The target is the tRNA threonylcarbamoyladenosine biosynthesis protein TsaE from Betaproteobacteria.

Target sequence: MAKTLETLKQHCRQEADTACLAKHLAASISGFIEQNPLGHLNISLVGNLGAGKTTFARHLIQSMGHLGKVKSPTYTLCEPYSLKTKRSAYTAHHFDLYRMREPLEWQEVGFAEYFDIPGFCLVEWPEKAEGSLPPFDLEIELMAGTDENERIITINAFLNDGLYVLNHLKKTLSK

Starting binder sequence: MSPEEEREYQAERQRLVEAGEAVGEAIIAVGDSDPELRERLERRLRRLAREVKALKQAHREANQ

Backbone model:
Amino acid sequence: MAKTLETLKQHCRQEADTACLAKHLAASISGFIEQNPLGHLNISLVGNLGAGKTTFARHLIQSMGHLGKVKSPTYTLCEPYSLKTKRSAYTAHHFDLYRMREPLEWQEVGFAEYFDIPGFCLVEWPEKAEGSLPPFDLEIELMAGTDENERIITINAFLNDGLYVLNHLKKTLSK
Amino acid sequence: MSPEEEREYQAERQRLVEAGEAVGEAIIAVGDSDPELRERLERRLRRLAREVKALKQAHREANQ
Repeated sequence: MAKTLETLKQHCRQEADTACLAKHLAASISGFIEQNPLGHLNISLVGNLGAGKTTFARHLIQSMGHLGKVKSPTYTLCEPYSLKTKRSAYTAHHFDLYRMREPLEWQEVGFAEYFDIPGFCLVEWPEKAEGSLPPFDLEIELMAGTDENERIITINAFLNDGLYVLNHLKKTLSK
Repeated sequence: MSPEEEREYQAERQRLVEAGEAVGEAIIAVGDSDPELRERLERRLRRLAREVKALKQAHREANQ
């Protein structure tokens, strides 16, 4: 079992709060990439159906400069987004493994190399791979609250690169 | 590791990072204007990333 190095929990009372958290996380990830232009982060995005995972992914990727739609790639398994900082090119690979039929299908269709590409992989439904994915740096868990747009969002860091990002995020949120 | 070995590691890591920055700037400059060149640059960036990963792994093992 992965050992959690650090945790941040945020109570987002409305979608604007969720979008704000995603924007700050985007800045922290972009900052990591600026300092580590060849670095890679594996990020899991977990929550029940309807918990807002795709909405969070959209806010995150759009906050990094993507101008188009962001939808869950449920049937294609993966959607790449070409992104940049001032000096670094990177790729966000958004995975949705919900309809994956076998745990190793993601390797068989040729996605293994994506986990070496500078940038990050954001993986919905990671349990469908039954632990065959590379270790995660961060986990983003969305839980619905009592109100329609309320979310309780927990971000866990499991590895040092994830810890760096999470600590940066904590500092920016405390301002 | 000795101070000299640590310095050599840091120098090699920095060399790879600088190469990655140069390739990244080239990818940004090409944009969508030359898809074949962009793909070649992206492959080079991916190779550099794997080299840094291997270098960091070797460094960790040397400090055991």

All structures and effects on binding below are estimates from computer prediction, and none has been measured.

## Candidate 1

Problem: Do the binder replacements E25D and L45I improve predicted binding?

Solution: No, the prediction is a regression. E25D shortens an acidic side chain in helix 1, and L45I moves a hydrophobic branch closer to the backbone in helix 2. Neither design docks reliably, so contacts cannot explain the difference. The starting binder remains the parent sequence, on which the next replacements are made.

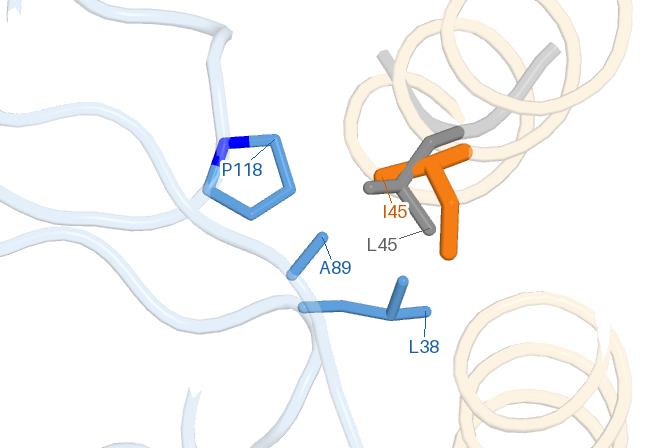
L45I near target L38, A89 and P118, with the old side chain in gray, the new one in orange and target residues in blue. Dashes in these pictures mark polar contacts in a single prediction; some don't hold up in repeat predictions, and the text doesn't count them.

## Candidate 2

Problem: Do I27L and A49F make the binder hold the target better?

Solution: No, it is predicted to bind worse. I27L reshapes a hydrophobic side chain in helix 1, while A49F adds an aromatic ring to helix 2. Again there is no dependable binding mode to interpret, and both are dropped.

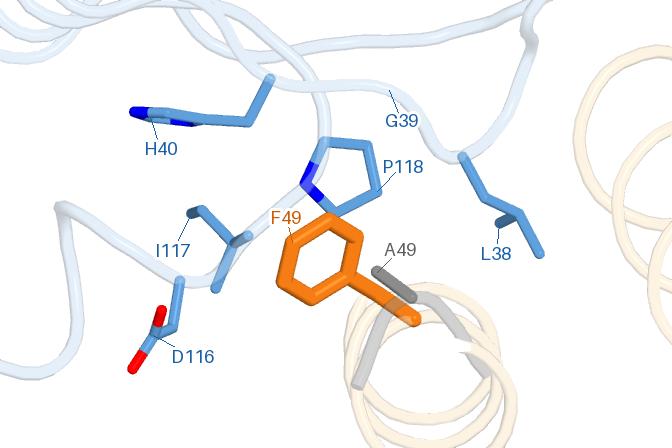
A49F near target L38, I117 and P118.

## Candidate 3

Problem: Would ordering E51Q with V52A give a better binder?

Solution: Yes, a better binder is expected. The design now settles onto the target, with A52 in helix 2 against the target's loop residue L38. Neighboring Q51 sheds a negative charge but makes no lasting contact with the target. Either replacement could be responsible, and both enter the parent sequence.

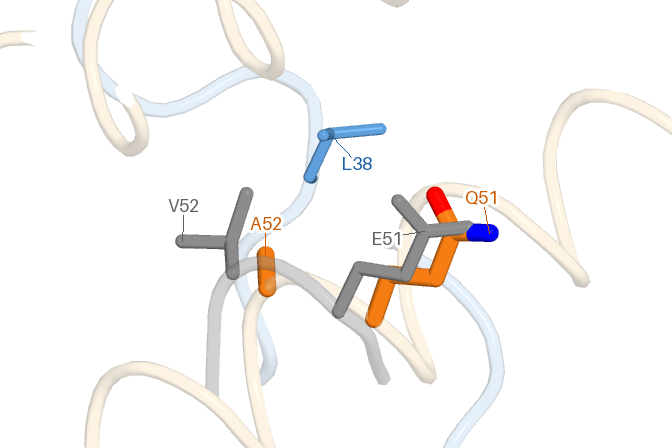
V52A and E51Q with target L38.

## Candidate 4

Problem: What is the likely effect of E21R with A52V?

Solution: Likely a large gain in binding. In helix 1, E21 lies against target P37 and forms a salt bridge with target R87. R21 still touches P37, rests along R87 and adds a hydrogen bond to the target backbone at E34, although it brings two positive charges close together. Its reach may outweigh that repulsion. Restoring V52 also offers target L38 more hydrophobic surface, so the credit cannot be divided. Both are kept.

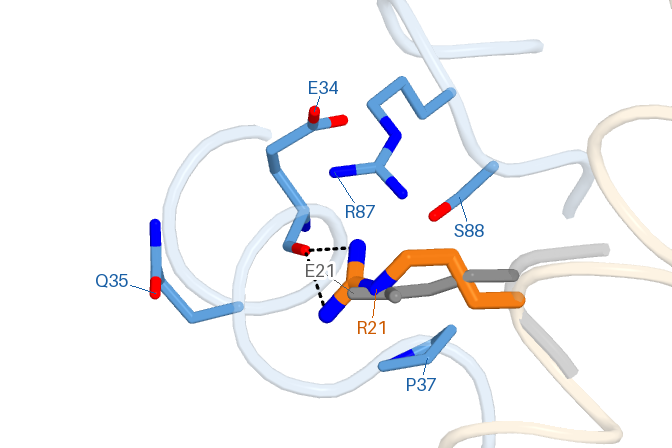
E21R among target E34, P37 and R87.

## Candidate 5

Problem: Is the variant with E25R and I28A a stronger binder, a weaker one or unchanged?

Solution: Much weaker, by prediction. In the parent's helix 1, E25 forms a salt bridge with target R87, and I28 covers target K84, R87 and S88. The variant has no reliable placement. Reversing the charge and trimming the hydrophobic cover could each loosen the grip on this loop. The parent stays.

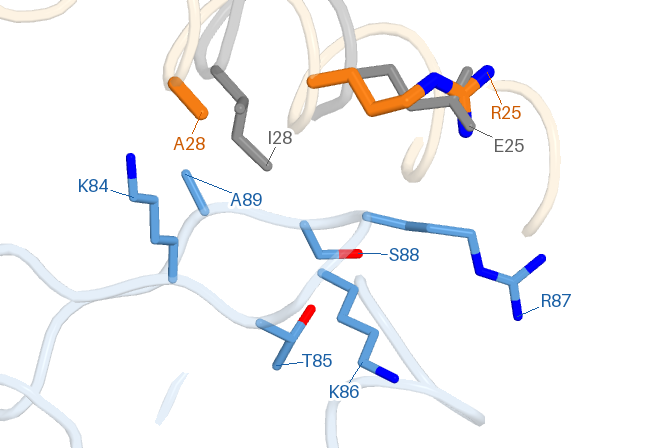
I28A and E25R beside target K84, R87 and S88.

## Candidate 6

Problem: Do I27Y and A49F represent an improvement in predicted binding?

Solution: No, a large regression is predicted. The parent's I27 meets target A89 on a strand, and its A49 nestles against target L38 and P118. With two rings added, the binding mode becomes uncertain. Crowding at the small A49 site is plausible, though tyrosine may contribute. Neither is kept.

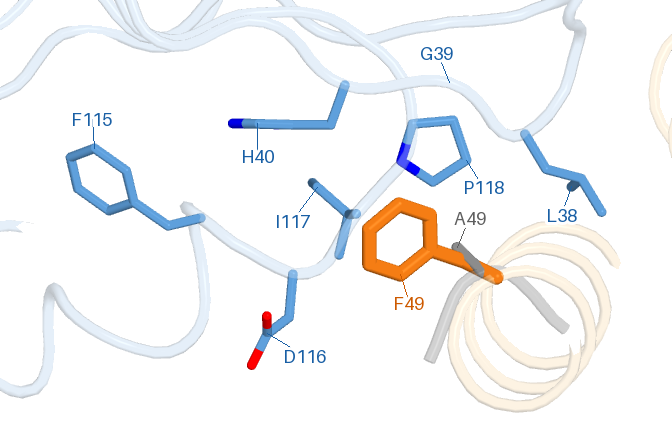
A49F beside target L38 and P118.

## Candidate 7

Problem: Do R46T and A49I help the binder bind?

Solution: No, predicted binding falls sharply. In the parent's helix 2, R46 leans on target I117, next to the contact of A49 with L38 and P118. The variant no longer docks convincingly. Threonine may be too short to reach I117, isoleucine may be too bulky, and both are less suited to a helix than the residues they replace. The parent is unchanged.

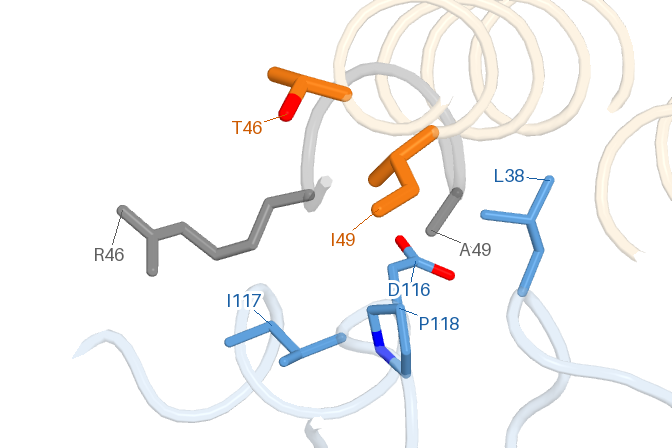
A49I and R46T near target L38, I117 and P118.

## Candidate 8

Problem: Would G24F with V52I be a better binder to order?

Solution: No, a far worse binder is expected. G24 in helix 1 only grazes target R87 and A89, while V52 contacts target L38. Enlarging both leaves no trustworthy complex. Glycine may allow a close approach that a ring blocks, although its effect is not separated from that of V52I. Both are discarded.

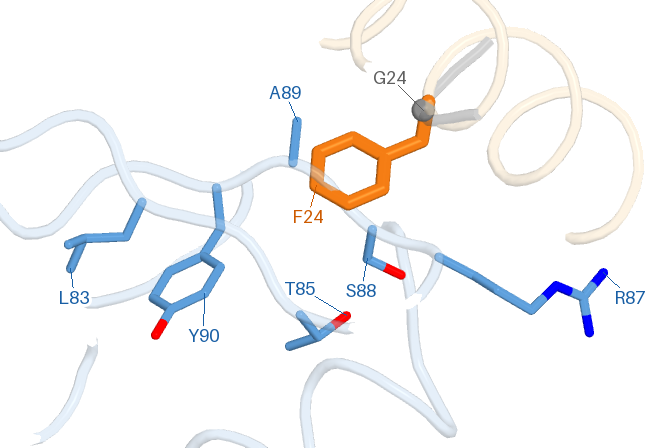
G24F overlaid on the parent's pose, near target R87, S88 and A89.

## Candidate 9

Problem: What are R21W and K56E likely to do?

Solution: They likely bring a gain in binding. W21 preserves the hydrogen bond to the target backbone at E34 and the contacts with P37 and R87, and it also reaches Q35. Tryptophan offers a broad ring and a hydrogen-bond donor without placing a positive charge beside R87. Position 56 in helix 2 has no persistent target contact either way, so W21 is the likelier cause, though it is not tested alone. Both carry forward.

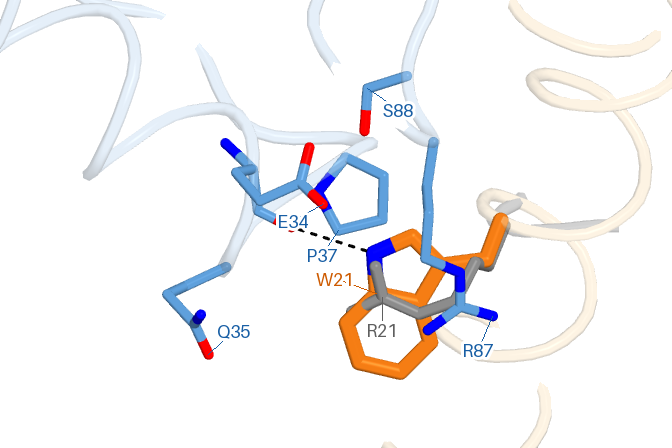
R21W among target E34, Q35, P37 and R87.

## Candidate 10

Problem: Where does E25H with I28T belong: stronger, weaker or no change?

Solution: It is predicted to be much weaker, with no settled position on the target. Histidine lacks the negative charge that E25 offers target R87. Threonine is smaller and more polar than I28, so it probably covers target K84, R87 and S88 less well. The parent stands.

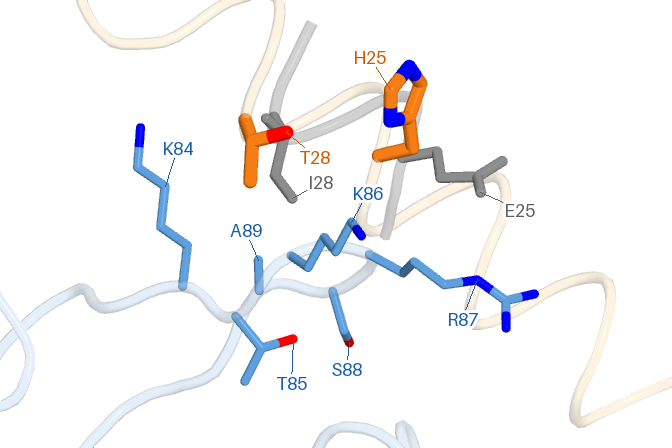
I28T and E25H beside target K84, R87 and S88.

## Candidate 11

Problem: Do R13Q and W21Y improve binding in the prediction?

Solution: No, the computed result is a regression. Y21 retains the hydrogen bond to the target backbone at E34 and still touches P37 and R87, but it loses Q35. Position 13 in helix 1 makes no stable target contact before or after. The smaller ring is the more plausible cause, and the parent keeps R13 and W21.

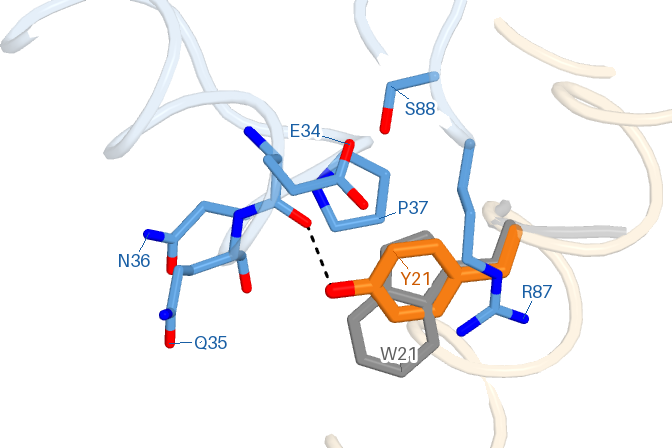
W21Y among target E34, Q35, P37 and R87.

## Candidate 12

Problem: Does binding go up with W21N and L48M?

Solution: No, modelled binding drops steeply, and the docking becomes unreliable. Asparagine can donate a hydrogen bond but is probably too short to span target E34, Q35, P37 and R87 as W21 does. L48M also puts a more flexible side chain where helix 2 meets target L38. Neither is adopted.

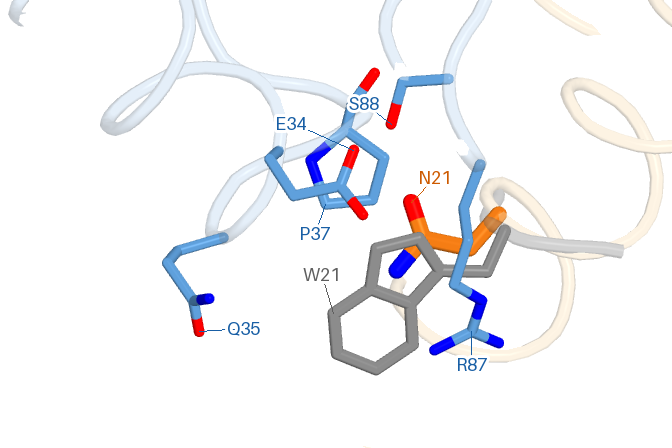
W21N overlaid on the parent's pose, near target E34, Q35, P37 and R87.

## Candidate 13

Problem: Would ordering I27W with R46L improve on the current binder?

Solution: Yes, a better binder is predicted. Where I27 touches only target A89, W27 extends to the strand residues S82 and K84 as well. L46 keeps the contact of R46 with target I117 and adds D116.

The rest of the interface shifts too. Binder E25 gains a backbone-to-backbone hydrogen bond with target R87, and binder R50 gains a salt bridge with target D116. Binder L45 trades target L38 and P118 for A89, and binder I28 leaves target S88. Wider coverage by both helices may explain the gain, with neither replacement isolated. Both join the parent sequence.

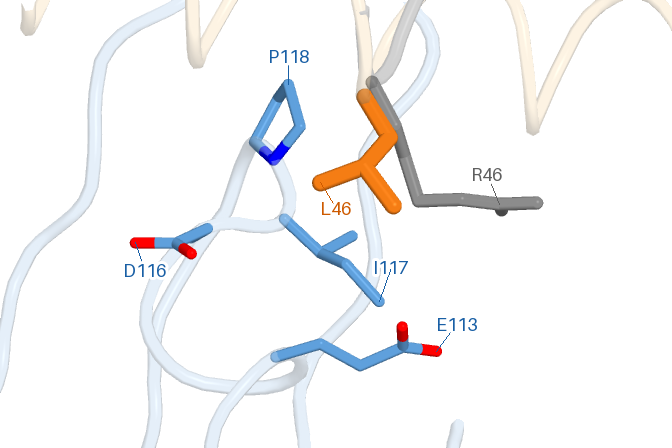
R46L beside target D116, I117 and P118.

## Candidate 14

Problem: What effect is expected from L16W with E25N?

Solution: Likely a large loss in binding. L16 in helix 1 just brushes target L38, while E25 holds target R87 through both backbone and side chain. The variant finds no clear binding mode. Neutral asparagine cannot keep the salt bridge, and tryptophan may not fit at 16. The parent is retained.

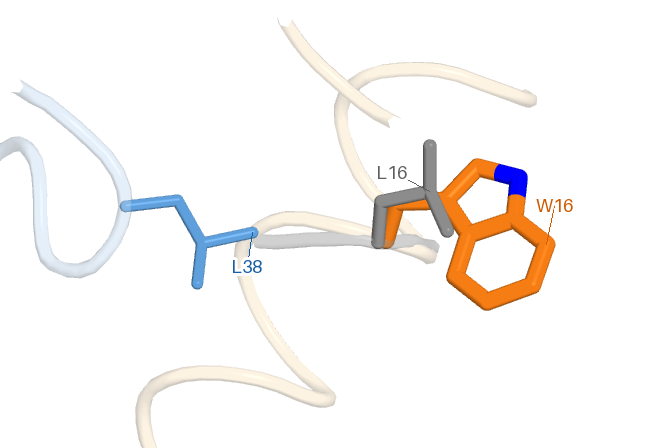
L16W overlaid on the parent's pose, near target L38.

## Candidate 15

Problem: Do G20A and L48A make the binder stronger, weaker or no different?

Solution: Much weaker in the prediction, with its placement left uncertain. The parent's G20 in helix 1 skims target P37 and L38, and its L48 presses against L38. An added methyl at 20 may push that loop away, while the shortened side chain at 48 probably uncovers it. Both are rejected.

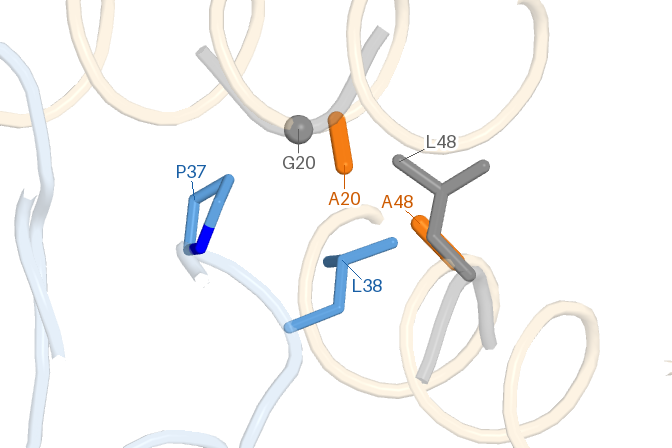
L48A and G20A overlaid on the parent's pose, near target P37 and L38.

## Candidate 16

Problem: Is the variant with W21M and A49F a predicted improvement?

Solution: No, the prediction is a large regression, without a credible docked structure. Methionine lacks the ring and donor that W21 presents to the target around E34 and P37. A49 now touches only target P118, yet may still have little room, since every candidate that enlarges it fares worse. The parent does not change.

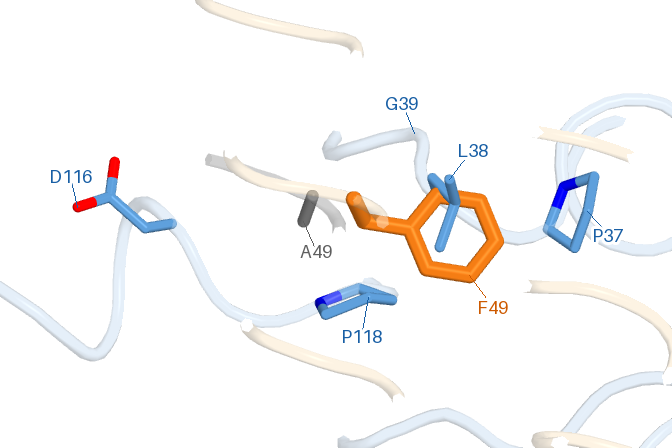
A49F overlaid on the parent's pose, near target L38, D116 and P118.

## Candidate 17

Problem: Do E25I and L46H make the binder bind better?

Solution: No, it is expected to bind far worse, and no dependable complex emerges. Isoleucine cannot replace the salt bridge from E25 to target R87. Histidine is more polar than L46 and may sit less well against target D116 and I117. Neither is carried forward.

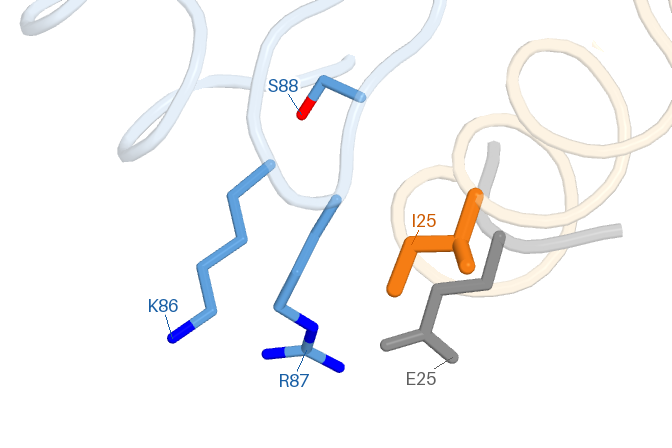
E25I overlaid on the parent's pose, near target K86, R87 and S88.

## What the predictions favor

Candidate 13 is the best overall. It is predicted to bind far better than the start, with a confidently modelled interface, and carries E21W, I27W, R46L, E51Q and K56E.

Final binder sequence: MSPEEEREYQAERQRLVEAGWAVGEAWIAVGDSDPELRERLERRLLRLARQVKALEQAHREANQ

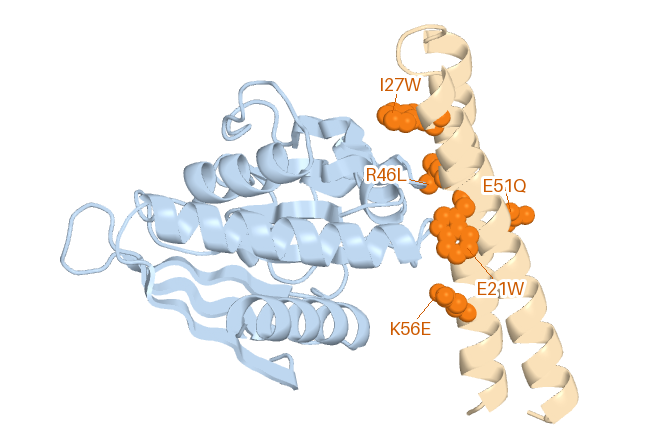
The final complex, with the target in pale blue, the binder in pale orange and side chains that differ from the start as orange spheres.

On binder helix 1, the predictions favor a large hydrogen-bond donor at 21, best met by tryptophan, which reaches the target's E34 backbone and covers Q35, P37 and R87. Binder V17 also contacts P37. Glutamate at 25 pairs with target R87, while bulky hydrophobic W27 and I28 together cover target S82, K84, R87 and A89.

On helix 2, they favor hydrophobic side chains: L45 against target A89, L46 against D116 and I117, L48 and V52 against L38, and a small A49 against P118. Positively charged R50 and K53 form salt bridges with target D116, and K53 also hydrogen-bonds to the target backbone at F115.

The predictions discourage replacing binder E25, shrinking W21, I28 or L48, putting threonine or histidine at 46, and enlarging G20, G24 or A49. Because the replacements all come in pairs, these warnings are inferences, best supported where losses recur, as at positions 25 and 49.